Client: My target is a protein from Niallia circulans that contains an RNA polymerase sigma factor 54 core-binding domain, and I have a 64-residue minibinder against it.

Target sequence: MNNPLIEVDQYIDEKINNLIDYVKSPSGNLYDFLLEQARFLNLSTLDFKYLSYFIYTVDENGYLSQPLESICSDFHIEKEKGEFILDILHGLEPAGIGARNLQESLLIQLQRKYSDNKLAQLIITDYFNLFASKKWRLIEKKLSVSIKKIQEIKDLIETLQPRPGL

Starting binder: MPTEEEVRELFDRLEKYISEEAKNDKEVVKLFNIIKGYKFPPDQKMHYLKALARYLRRRGYDFQ

Folding the sequences together gives this model.
């Protein structure tokens, strides 16, 4: 007998077990993983120190925990260099790590993994508020694309990692 | 995913531009040579080449 309530209970148990497995990985696992990658970039000693500091400002969700301007001010980093160091961080694994916010993290992931899907990138770049508010009809009207195409983009974006640090 | 050909195209454009317009900018040349040596998959290599392109533009070069 197939009982839908048993399948729901099994799903809930799986989610609980996933949370238990997620129980407090030390933040050091993320930072160690990022620092190991940084060591392979062959950056100058100074640029490696800058990148290491940026890595330590990444929070548990994988976002930059301070504005770039504040980081640059604290270390007296030239703005152009600070932007470059942040771009280097964005090239590390996992894709989307070190983004300033959710929108930027998703865009980085799309640009790296789905570079040919320009519609997805446009939606995240220029229509993110409508997308986040689930205003599908407005996006359909503004972009003159079918609702089926928007559903495909929604499904694609749902495969991305909104919190790449976890 | 970027293809190997797309990565090569941006690399060649950057190499030519830097040799013609930024050859005396020691920082740009050093960073280009570092990135040139990277053996990452195309998506990461393309990302780092685009990072250098953005850095050029931020330093005032008109690289397209």
């Amino acid at each position: 007998m197939n009982n839908p309530l048993i399948e729901v209970d099994q799903y809930i148990d799986e989610k609980i077990n996933n949370l238990i497995d997620y129980v407090k990985s030390p933040s050091g696992n993320l930072y160690d993983f990022l620092l190991e990658q940084a060591r392979f970039l062959n950056l100058s000693t100074l640029d490696f120190k800058y990148l290491s500091y940026f890595i330590y400002t990444v929070d548990e969700n994988g976002y930059l925990s301070q504005p770039l301007e504040s980081i640059c001010s604290d270390f007296h980093i030239e703005k152009e260099k600070g932007e470059f160091i942040l771009d280097i961080l964005h090239g590390l694994e996992p894709a989307g790590i070190g983004a300033r916010n959710l929108q930027e993290s998703l865009l980085i992931q799309l640009q790296r993994k789905y570079s040919d899907n320009k519609l997805a990138q446009l939606i995240i770049t220029d229509y993110f508020n409508l997308f986040a508010s689930k205003k599908w009809r407005l996006i359909e009207k503004k972009l003159s694309v079918s609702i089926k195409k928007i559903q495909e983009i929604k499904d694609l974006i749902e495969t991305l990692q909104p919190r790449p640090g976890l | 995913m970027p293809t190997e050909e797309e990565v090569r195209e941006l690399f060649d454009r950057l190499e030519k531009y830097i040799s013609e317009e930024a050859k005396n900018d020691k920082e740009v040349v050093k960073l280009f040579n570092i990135i040139k040596g990277y053996k990452f998959p195309p998506d990461q290599k393309m990302h780092y080449l685009k990072a250098l392109a953005r850095y050029l533009r931020r330093r005032g070069y008109d690289f397209q």

What is the site like?

Consultant: It is mostly helical. The target's Leu41, Phe84, Ile88 and Gly91 offer a nonpolar surface, bordered by acidic Asp47, Glu80, Glu83 and Asp87 and basic Lys81, Arg112 and Lys113. The binder meets it mainly with helix 3, helped by helix 2 and the loop between them. Every structure and binding effect here, however believable, is computed and not measured.

Client: Take each mutant against the parent, the best design up to that point. What does A51Y do?

Consultant: It is predicted to be severely damaging. The binder's Ala51, in helix 3, sits against the target's Phe84 and Asp87, and with tyrosine there the calculation finds no reliable binding arrangement. A methyl group fits between closely packed helices, where a phenol ring probably has no room.

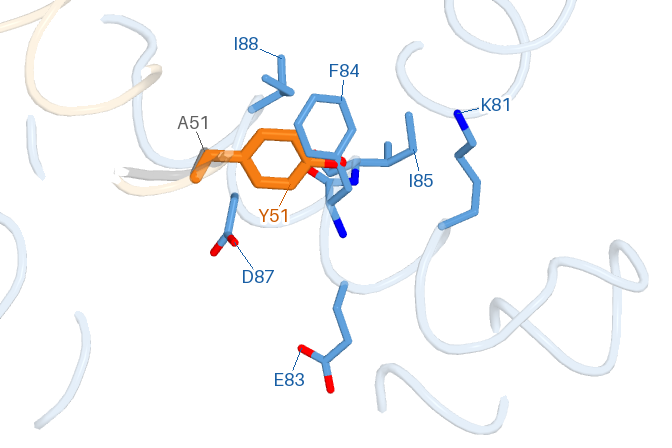
A51Y overlaid on the parent's pose near target Phe84, Asp87 and Ile88, with the old side chain gray, the new one orange and target residues blue. Only one of the repeated predictions is pictured each time, with dashes for its possible hydrogen bonds; the description keeps to bonds found in a majority of the models.

Client: And H47Y, in the same helix?

Consultant: That replacement is expected to hurt. The binder's His47 rests on the target's His90 and Gly91 and hydrogen bonds to the backbone of Asp87 and Gly91. Tyrosine still packs there and reaches target Arg112, but makes neither bond, and binder Gln44 also loses its bond to the Gly91 backbone. The added packing apparently cannot repay these losses.

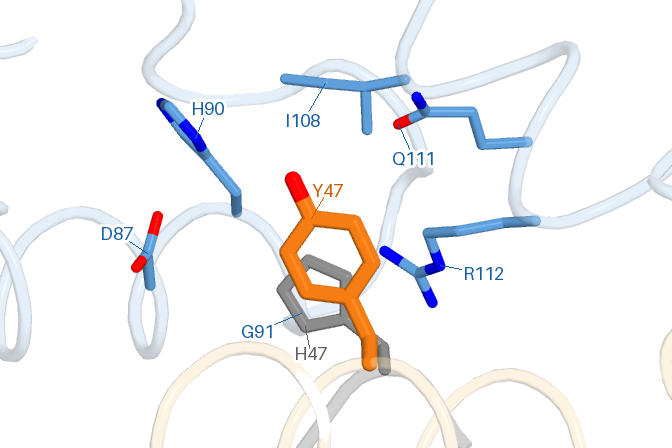
H47Y with target Asp87, His90, Gly91 and Arg112.

Client: What about L31F, in helix 2?

Consultant: Predicted binding is reduced. The binder's Leu31 touches target Phe84, while phenylalanine reaches Leu43 and Ile88 as well. Other contacts shift: binder Tyr48 gains a hydrogen bond to the target's Ile88 backbone, but binder Tyr38 loses its own to the Leu41 backbone. The ring may unsettle its neighbors, though the contacts give no clear cause.

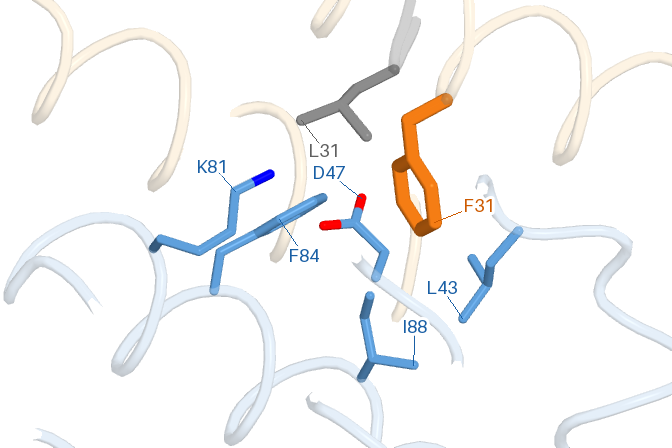
L31F beside target Leu43, Phe84 and Ile88.

Client: How does R58E fare?

Consultant: It is strongly disfavored by the calculation. The binder's Arg58, in helix 3, lies along the target's Glu80 and Glu83 and forms a salt bridge with Asp87. The mutant has no dependable docked structure, plausibly because glutamate removes that bridge and brings negative charge to three acidic residues.

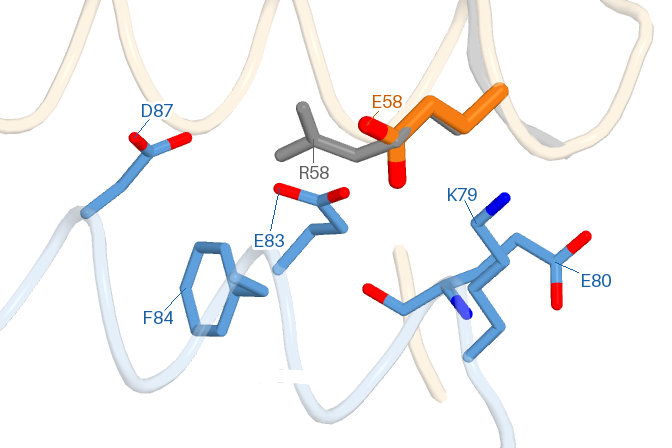
R58E superposed on the parent's pose, with target Glu80, Glu83 and Asp87.

Client: And a neutral side chain there, R58Q?

Consultant: Predicted binding is greatly reduced, again without a trustworthy placement on the target. Glutamine adds no negative charge, so repulsion alone cannot account for both mutants. The shared loss is arginine's positive charge and long reach toward target Asp87, which I infer this acidic patch needs.

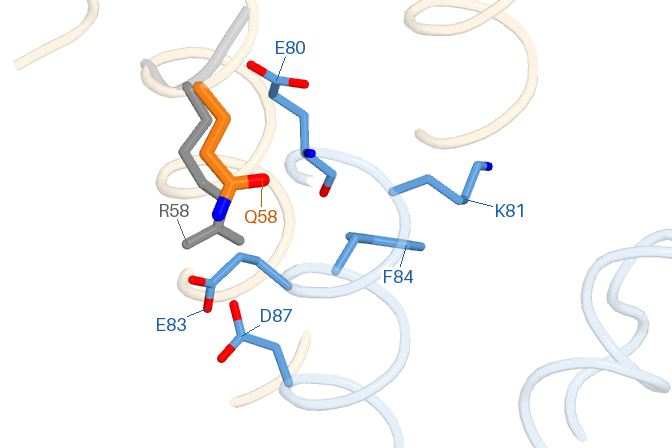
R58Q placed on the parent's pose, near target Glu80, Glu83 and Asp87.

Client: What happens with F40L?

Consultant: It is favored by the calculation and becomes the new parent. The binder's Phe40, in the loop before helix 3, leans on target Leu41. Leucine makes no persistent contact with the target, while binder Asp43 now packs against target Arg112. Perhaps the smaller side chain lets the loop and helix settle better, but the contacts alone do not establish why.

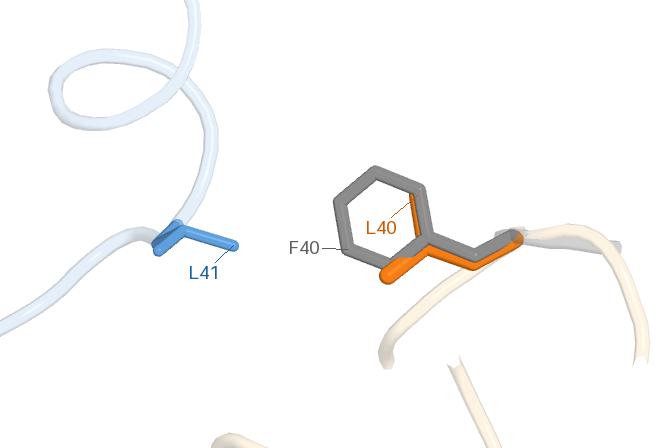
F40L next to target Leu41.

Client: On that parent, what does A51L do?

Consultant: It is expected to hurt badly. Where the binder's alanine fits against target Phe84 and Asp87, leucine leaves the complex with no credible model. Leucine is nonpolar and suits helices, so its size is the likely problem, as with tyrosine.

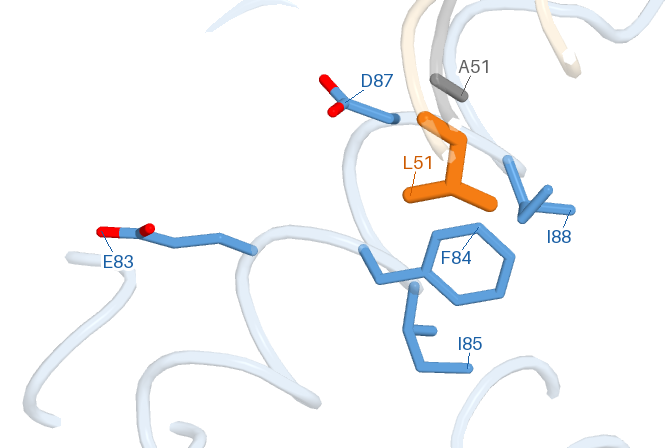
A51L overlaid on the parent's pose, among target Phe84, Asp87 and Ile88.

Client: What about E6A, in helix 1?

Consultant: Predicted binding is essentially unchanged, and the parent stays. Neither glutamate nor alanine at this binder position keeps any regular contact with the target, so there is probably little at the interface to gain or lose.

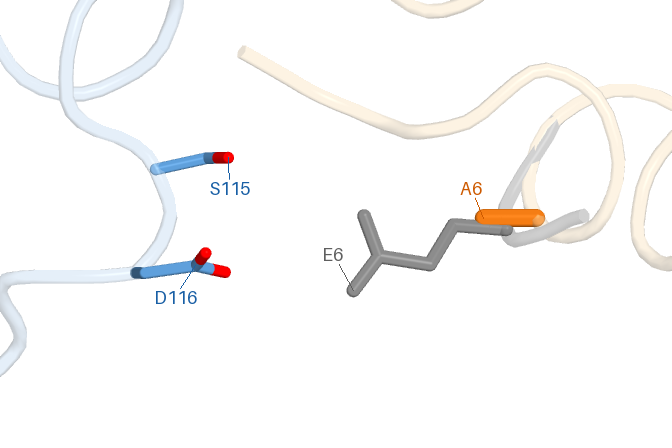
E6A with target Ser115 and Asp116.

Client: And I34Y?

Consultant: It is predicted to be tolerated, with no clear gain, so it is not carried forward. The binder's Ile34, in helix 2, touches target Asn42. Tyrosine instead packs against Leu43 and Asp47 and hydrogen bonds to Ser44 and Asp47. Binder Lys30 gains a salt bridge to target Asp47 but comes close to the like-charged Lys81, and binder Tyr48 gains a bond to the Ile88 backbone while losing touch with Leu41. These shifts may cancel, and new polar bonds must also repay the cost of displacing water.

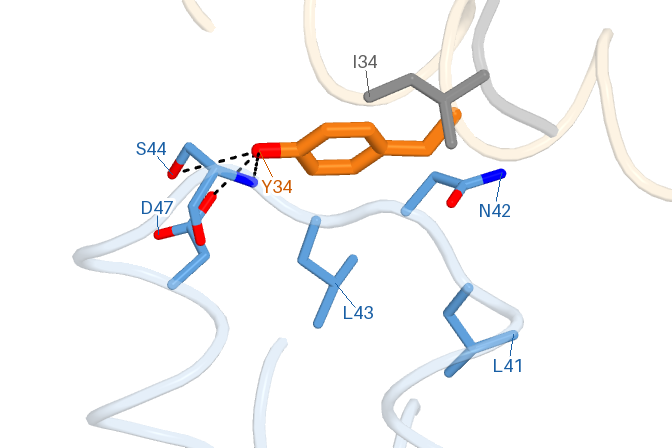
I34Y alongside target Asn42, Leu43, Ser44 and Asp47.

Client: How does A51F come out?

Consultant: The calculation disfavors it heavily. Phenylalanine might seem a natural partner for target Phe84, yet the binder no longer docks convincingly. With tyrosine, leucine and phenylalanine all faring this way, the space that alanine fills beside Phe84 and Asp87 looks too tight for bulk, aromatic or not.

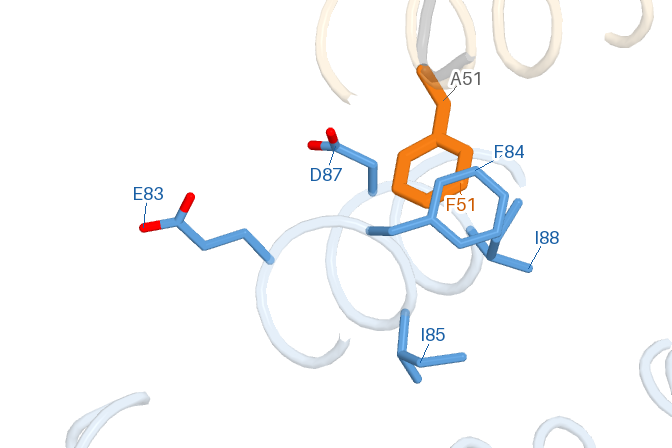
A51F superposed on the parent's pose, beside target Phe84, Asp87 and Ile88.

Client: What is the prediction for R54Y?

Consultant: It is predicted to be very damaging. The binder's Arg54, one helical turn from Arg58, makes its own salt bridge to target Asp87. An uncharged tyrosine cannot supply that pairing, and no well-defined complex emerges. This suggests that Arg58 cannot cover for its neighbor.

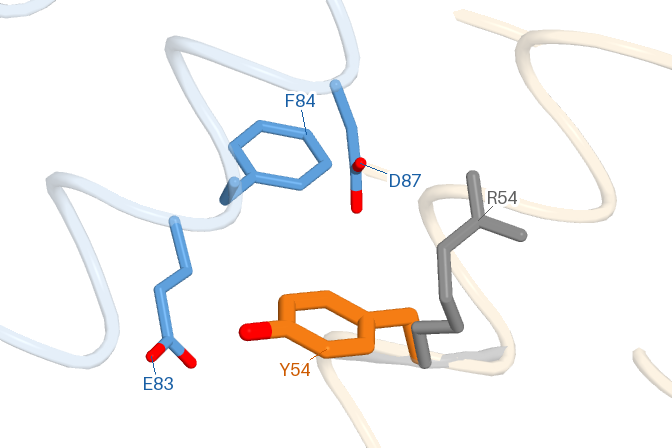
R54Y placed on the parent's pose, with target Glu83, Phe84 and Asp87.

Client: And E27D, which keeps the charge?

Consultant: Predicted binding is sharply reduced. The binder's Glu27, in helix 2, forms a salt bridge with target Lys81 while lying near the like-charged Asp47. Aspartate retains both relationships, so the contacts leave the drop unexplained. Its shorter reach or weaker preference for helices could matter, but that is conjecture.

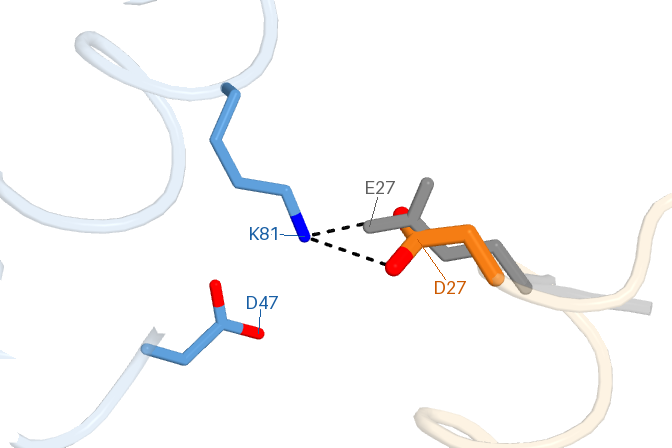
E27D with target Asp47 and Lys81.

Client: What does Y48F do?

Consultant: It is predicted to be advantageous and joins F40L in the parent. The binder's Tyr48, in helix 3, packs against target Leu41, Ile88 and Gly91, and hydrogen bonds to the Gly91 backbone. Phenylalanine keeps all that packing and gives up the bond. I infer that the ring is what counts on this nonpolar surface, and that burying the hydroxyl costs more than its bond returns.

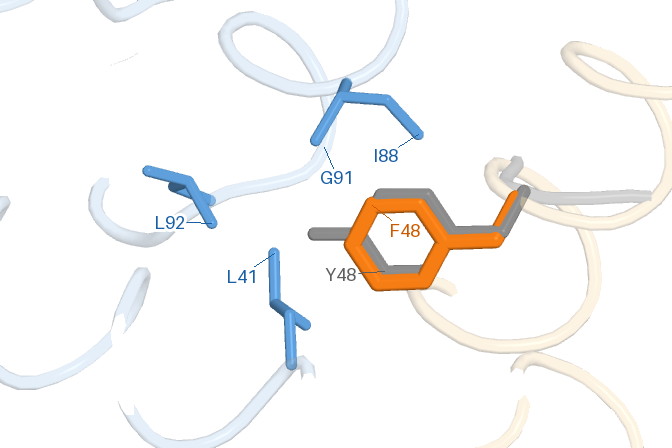
Y48F amid target Leu41, Ile88, Gly91 and Leu92.

Client: What about Y55K?

Consultant: It is expected to hurt a great deal. The parent's Tyr55, in helix 3, lies against target Glu80, Lys81 and Phe84, and with lysine the binder's position becomes uncertain. Although lysine could in principle pair with Glu80, it lacks a broad ring to cover Phe84 and may be repelled by Lys81.

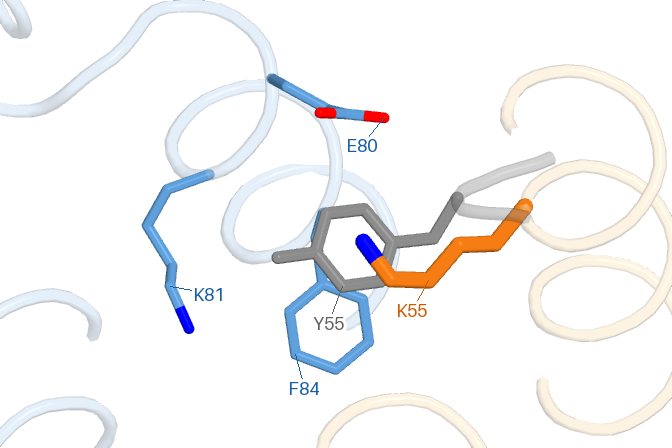
Y55K near target Glu80, Lys81 and Phe84.

Client: And L31Y?

Consultant: Predicted binding is about the same, so the parent keeps Leu31. Tyrosine preserves leucine's contact with target Phe84, and adds packing on Asp47 and hydrogen bonds to Asp47 and Lys81. Binder Lys30 also pairs with Asp47, at the price of approaching Lys81. Since phenylalanine here is disfavored, the hydroxyl's bonds may just offset a cost of fitting the ring.

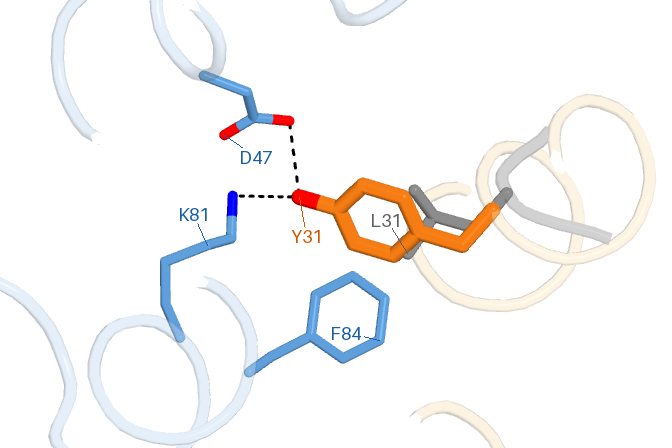
L31Y with target Asp47, Lys81 and Phe84.

Client: How does R54H fare?

Consultant: It is strongly disfavored by the calculation, and no reliable complex is found. Histidine is shorter than arginine and mostly uncharged at neutral pH, so it is a poor substitute in the salt bridge to target Asp87. Together with R54Y, this points to a need for a long, positive side chain.

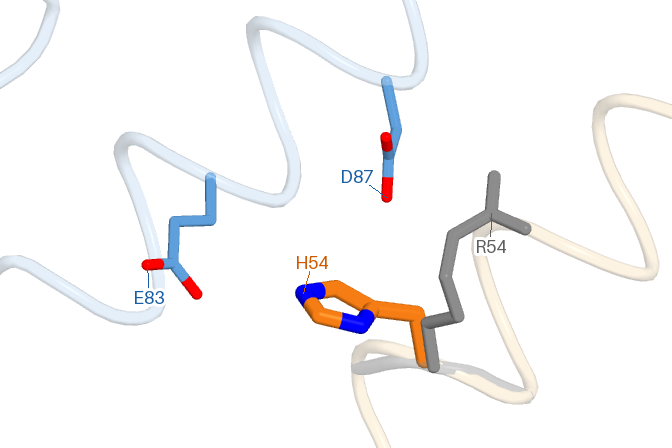
R54H overlaid on the parent's pose, near target Glu83 and Asp87.

Client: Which design is best overall?

Consultant: The one carrying F40L and Y48F. Its predicted binding is much improved over the start, and its interface is modelled with confidence.

Final binder: MPTEEEVRELFDRLEKYISEEAKNDKEVVKLFNIIKGYKLPPDQKMHFLKALARYLRRRGYDFQ

In that model, binder Asp43 forms salt bridges with target Arg112 and Lys113, though it remains near the like-charged Glu93, and binder Arg58 pairs with Glu83 as well as Asp87.

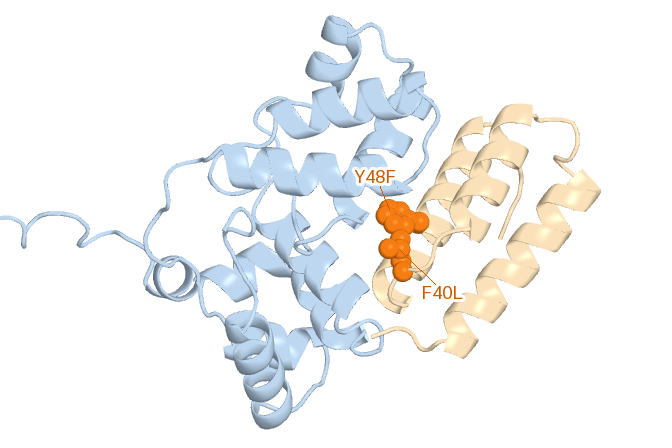
The whole final complex, with the target pale blue, the binder pale orange and the side chains changed by F40L and Y48F as orange spheres.

Client: So what does this target want from a binder?

Consultant: The predictions favor a closely seated helix 3 that matches each part of the site. That means small Ala51 against target Phe84 and Asp87, with Arg54 and Arg58 facing the acidic patch around Asp87. They favor His47 for bonding to the target's backbone, nonpolar Phe48 against target Leu41, Ile88 and Gly91, and the ring of Tyr55 on target Phe84. Outside that helix, they prefer leucine to phenylalanine at binder position 40, and glutamate to aspartate at 27, opposite target Lys81.

They argue against bulk at binder position 51, giving up either arginine, tyrosine at 47, lysine at 55 and phenylalanine at 31. Tyrosine at 31 or 34 adds contacts without a predicted gain, while both favored replacements give up a direct contact, so fit appears to matter more here than adding interactions.